Scientist: The target is the bacterial large ribosomal subunit protein uL29: MAFTKKVKQVYQNMTIEELKKELDKLTKEYISMNIQKSVKAPDNPMKIRNTRRLIALIKTLIREKELGIRK

The starting nanobody, numbered sequentially rather than by an antibody scheme, is: QVQLVQSGGGLVQAGGSLRLSCAASVRDSSILVMGWYRQAPGKQRELVADIFMSDYTRYADSGKGRFTISRDNAKNTVYLQMNRLKPEDTAVYYCHAITIVNLDEEAWGQGTQVTVSS

How does it sit?

Colleague: All structures and binding outcomes here are computed, not measured. The binder's three loops lie across a mostly helical surface. In CDR1, L32 rests on target V7 and L54, while D28 and S30 hydrogen-bond to target D43 and E29. CDR2 covers target V10, Y11 and M14 with F52 and reaches the helix carrying E22 and L26. CDR3 lies along target F3, K47, N50 and L54, and its E106 forms a salt bridge with target K6.

Scientist: What does L32Y/D104P do?

Colleague: Predicted binding is sharply reduced. Y32 leaves target V7 for L26 and hydrogen-bonds to T51, while binder S30 loses its bond to target E29. P104 gives up a faint touch on target F3. The bulky ring may displace CDR1, or proline may constrain CDR3. The start remains the incumbent.

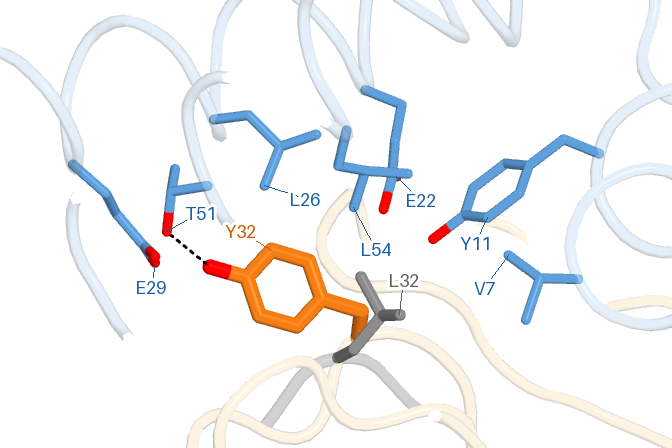
L32Y near target V7, L26, T51 and L54, with the old side chain gray, the new one orange and target residues blue. Throughout, dashed lines are the polar contacts of just the one model drawn; only those that persist from model to model count as bonds in the text.

Scientist: And S29Y/R58N?

Colleague: Predicted binding is essentially unchanged, so neither is kept. In CDR1, tyrosine only grazes target K47, as serine did, along with N44. In CDR2, asparagine loosens arginine's contact with target V10. Both positions look peripheral.

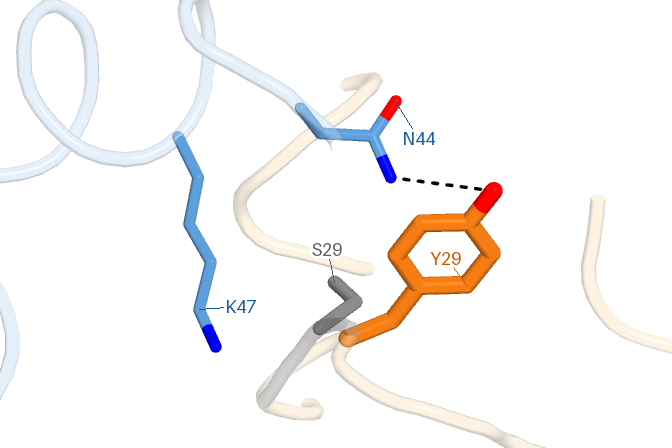
S29Y beside target N44 and K47.

Scientist: What about F52I/L103A?

Colleague: The pair is expected to hurt. I52 keeps target V10 and Y11 but no longer reaches M14 or E22. In CDR3, alanine loses leucine's hold on target F3, N50 and L54. Both mutations shrink the hydrophobic footprint, so either could be responsible.

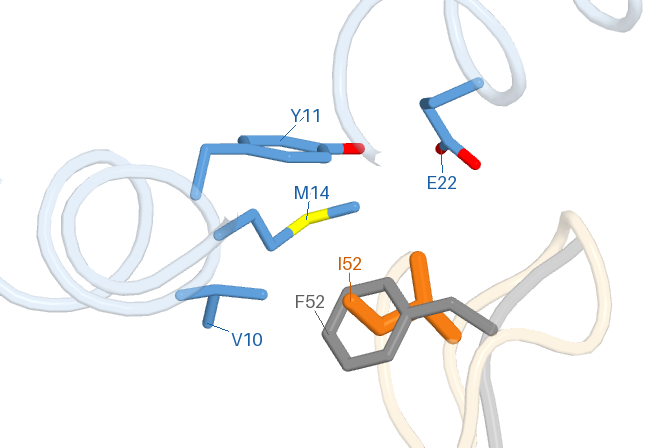
F52I with target V10, Y11, M14 and E22.

Scientist: How does S54R fare in CDR2?

Colleague: It underperforms in silico. Serine sits against target K21 and E22, hydrogen-bonding to E22 through both backbone and side chain. Arginine trades all that for a salt bridge with target E29, which apparently cannot replace the close fit.

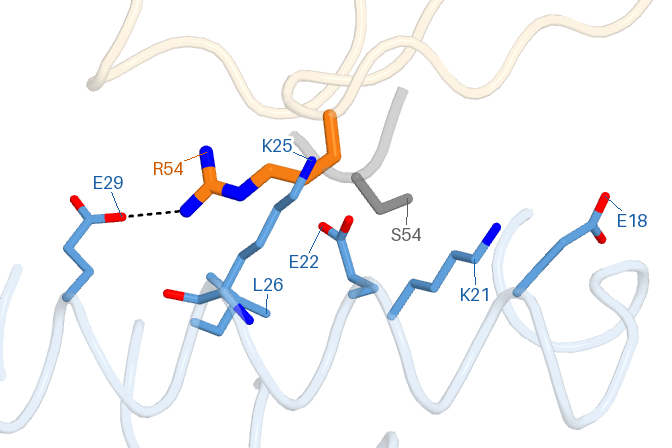
S54R with target K21, E22 and E29.

Scientist: Suppose we take L32F/L103I.

Colleague: That is computed to be unfavorable. F32 adds target V10 and Y11, and I103 adds V7, but binder E106 loses its salt bridge and binder F52 leaves target E22. Extra packing in one place may disturb the fit elsewhere.

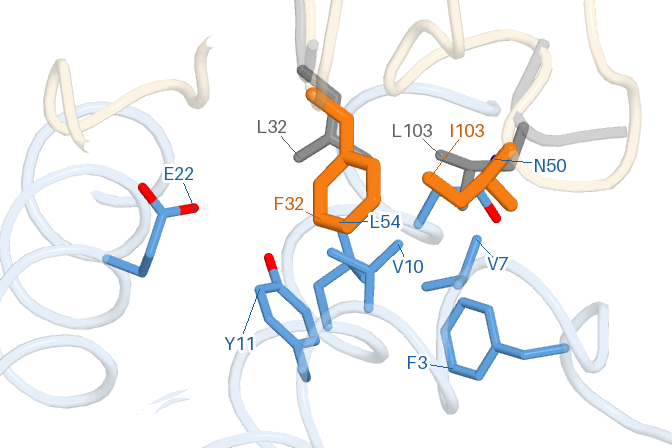
L32F/L103I among target F3, V7, V10, Y11 and L54.

Scientist: And L103E alone?

Colleague: Predicted binding is reduced. Glutamate makes no lasting contact, the nanobody shifts, and framework Y37 loses its hydrogen bond to target K6. A charge probably suits the greasy patch around target F3 and L54 poorly, since burying it means shedding water.

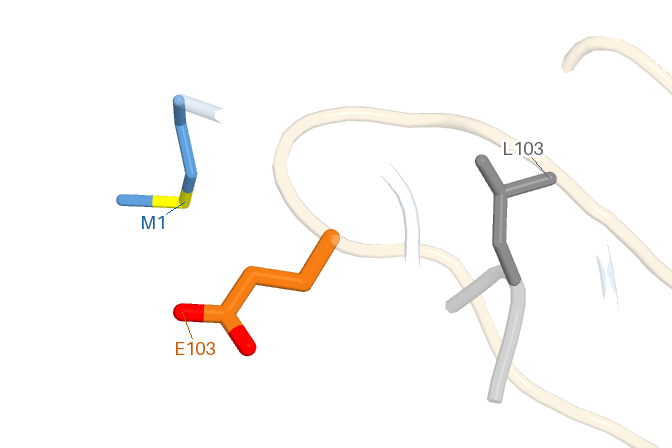
L103E near target M1, with the old binder laid onto the new pose.

Scientist: What happens with D28E/L103N?

Colleague: This design underperforms the incumbent in silico. E28 loses aspartate's hydrogen bond to the backbone of target D43, and N103 only brushes target M46 and N50. New hydrogen bonds elsewhere seem not to compensate, though the two mutations cannot be separated.

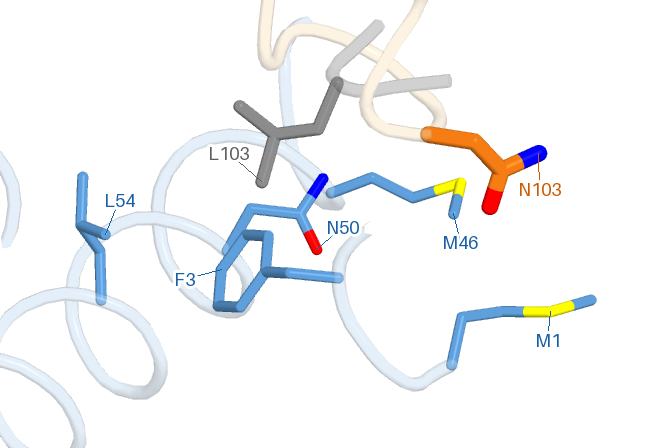
L103N with target F3, M46, N50 and L54.

Scientist: How about L32I?

Colleague: Predicted binding hardly moves, and leucine stays. Isoleucine exchanges target V7 and L54 for Y11. Binder L103 picks up V7 while binder F52 loses Y11, so a similarly sized hydrophobe seems merely to redistribute the packing.

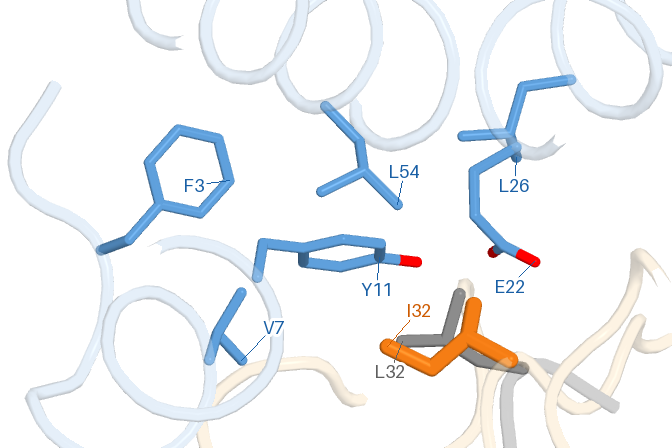
L32I with target V7, Y11 and L54.

Scientist: What does M53Q do in CDR2?

Colleague: It is expected to hurt. Methionine lies against target K25 and L26, whereas glutamine hydrogen-bonds to K25 and E29 instead. Covering leucine and lysine's hydrocarbon stem is probably worth more than bonds that water could also supply.

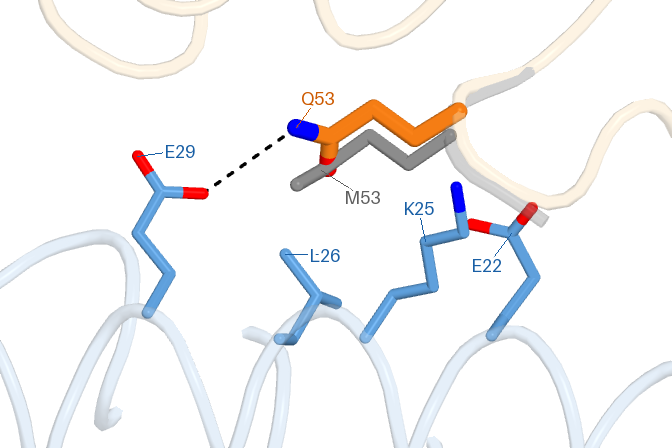
M53Q with target K25, L26 and E29.

Scientist: And M53I/D104E?

Colleague: Predicted binding is improved, making this the incumbent. I53 retains target K25 and L26 and extends to E29. The longer E104 settles against target F3, and binder I100 gains target L54. Tighter packing is a plausible cause, but neither mutation can take sole credit.

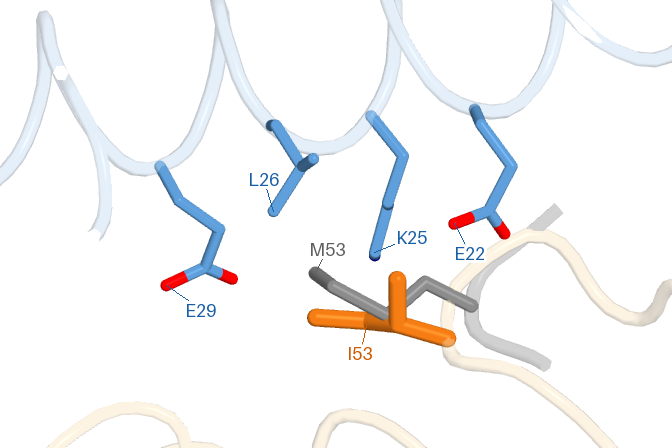
M53I with target K25, L26 and E29.

Scientist: On that background, what about F52L/L103W?

Colleague: The combination is computed to be unfavorable. L52 loses target Y11. W103 keeps leucine's partners and adds target V7, but binder L32 loses V7 and binder Y37 lets go of target K6. Tryptophan may crowd its neighbors, or the ring at 52 may be missed.

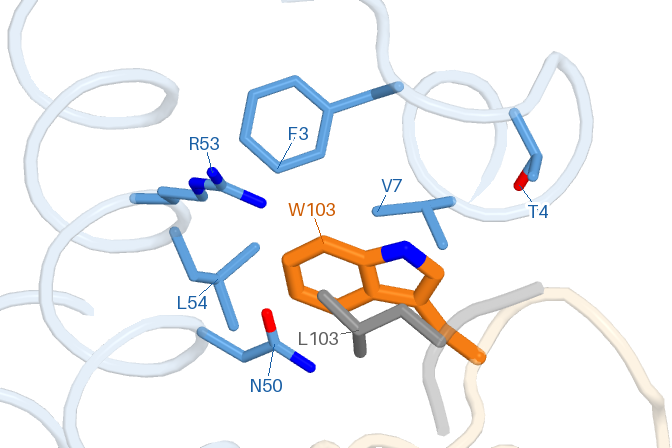
L103W with target F3, V7, N50 and L54.

Scientist: What comes of S54G?

Colleague: It outperforms in silico and becomes the incumbent. Serine's side-chain bond disappears, but the backbones of binder G54, D55 and Y56 all hydrogen-bond to target E22, and Y56 also leans on it. Glycine's small size and flexibility probably let the loop wrap around that carboxylate.

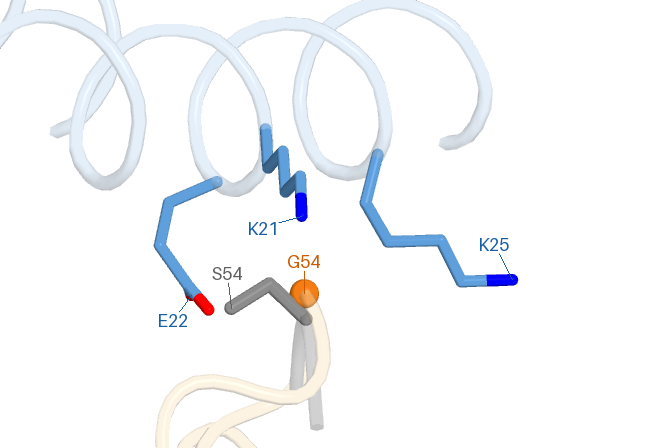
S54G with target K21, E22 and K25.

Scientist: And E106D?

Colleague: Predicted binding is about the same, so glutamate stays. The shorter aspartate still forms the salt bridge with target K6, suggesting that either acid can reach this flexible lysine.

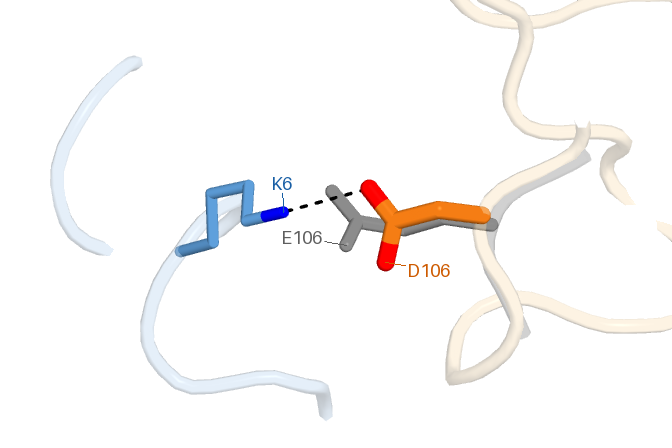
E106D beside target K6.

Scientist: How does L103P/E104D do?

Colleague: It makes little difference to predicted binding and is not carried forward. Proline keeps only target F3 of leucine's partners, while either acid at 104 just skims the target's N-terminus. Binder L32 gains F3, perhaps offsetting the loss.

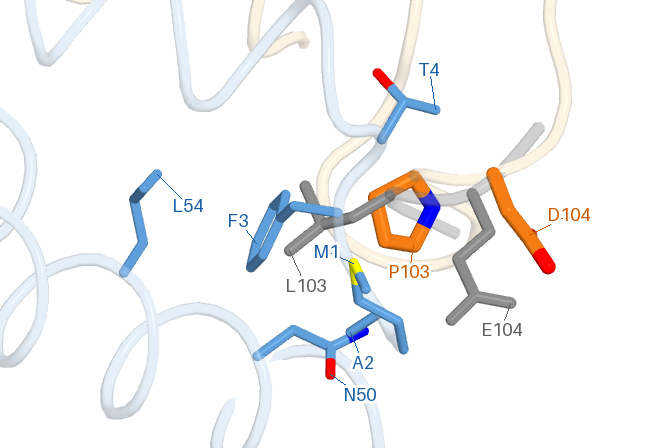
L103P/E104D with target A2, F3, T4, N50 and L54.

Scientist: What about I100L/L103P?

Colleague: This is expected to help, and it becomes the incumbent. L100 keeps the backbone hydrogen bond to target N50 but moves its side chain from N50 and L54 to F3 and L26. P103 contacts target F3 and N50, and binder L32 joins them at F3. Proline brought no gain alongside E104D, so leucine may be the driver, or the two may cooperate.

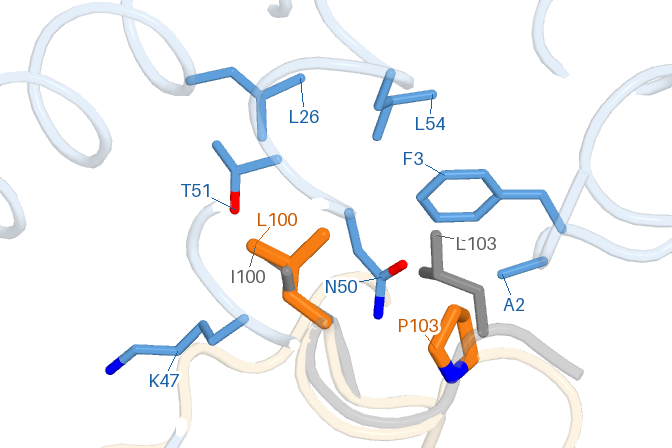
I100L/L103P with target F3, L26, N50 and L54.

Scientist: And R58V/L100W?

Colleague: Predicted binding is greatly reduced. W100 spreads over target L26, E29, M33, K47 and N50 and hydrogen-bonds to T51, but abandons F3 and the backbone bond to N50. V58 scarcely reaches target V10. Loosening that contact was tolerated in S29Y/R58N, so the oversized tryptophan is the likelier cause.

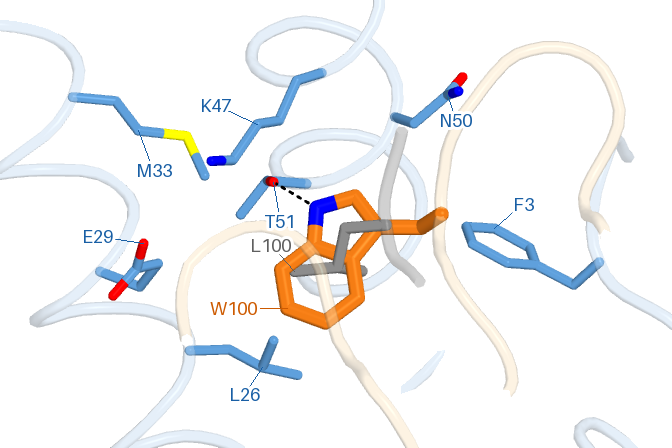
L100W with target F3, L26, E29, M33, K47, N50 and T51.

Scientist: What does I98K/E104I do in CDR3?

Colleague: It is computed to be strongly unfavorable. K98 grazes target V10 where isoleucine grazed V7, and I104 moves from target A2 onto F3, K6 and V7. Binder L32 loses target F3, and binder D55 its bond to target E22. These contacts do not fully explain so large a drop, though adding a lysine and removing an acid near target K6 may contribute.

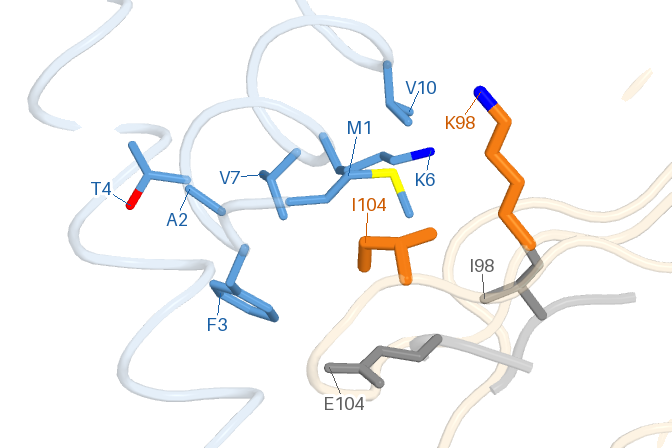
I98K/E104I with target A2, F3, K6, V7 and V10.

Scientist: Which design is best overall?

Colleague: The one carrying M53I/S54G/I100L/L103P/D104E. Its predicted binding is far better than the start's, and its interface is modelled with confidence: QVQLVQSGGGLVQAGGSLRLSCAASVRDSSILVMGWYRQAPGKQRELVADIFIGDYTRYADSGKGRFTISRDNAKNTVYLQMNRLKPEDTAVYYCHAITLVNPEEEAWGQGTQVTVSS

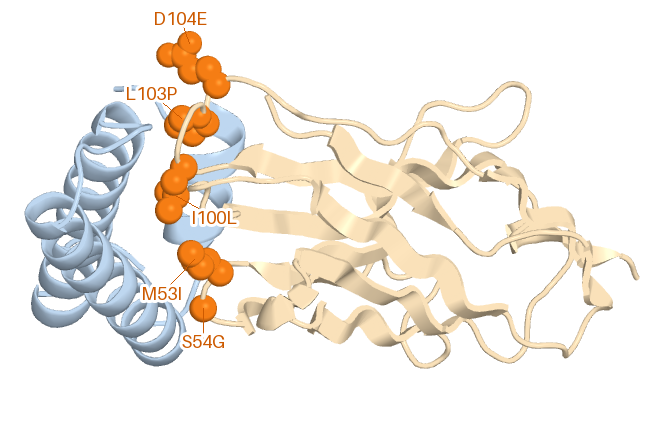
The final complex, with the target pale blue, the binder pale orange and side chains that differ from the start as orange spheres.

Scientist: So what does this target want from a binder?

Colleague: The predictions favor moderately sized hydrophobic side chains over target F3, L26 and L54, supplied by binder L32, I53, L100 and P103. They favor keeping F52 on target V10 and Y11, with Y56 alongside, although F52 was only changed in pairs.

The favored polar contacts rely heavily on the binder's backbone. Glycine at 54 goes with a run of hydrogen bonds to target E22, while L100 and V101 bond to target N50. Either acid at binder 106 pairs with target K6.

The predictions disfavor glutamine at binder 53, arginine at 54 and glutamate at 103. Designs with aromatic rings at 32, 100 or 103, or with I98K/E104I, also underperform, though each involves a second mutation. Extra contacts alone are no guide here, because they often come at the expense of existing ones.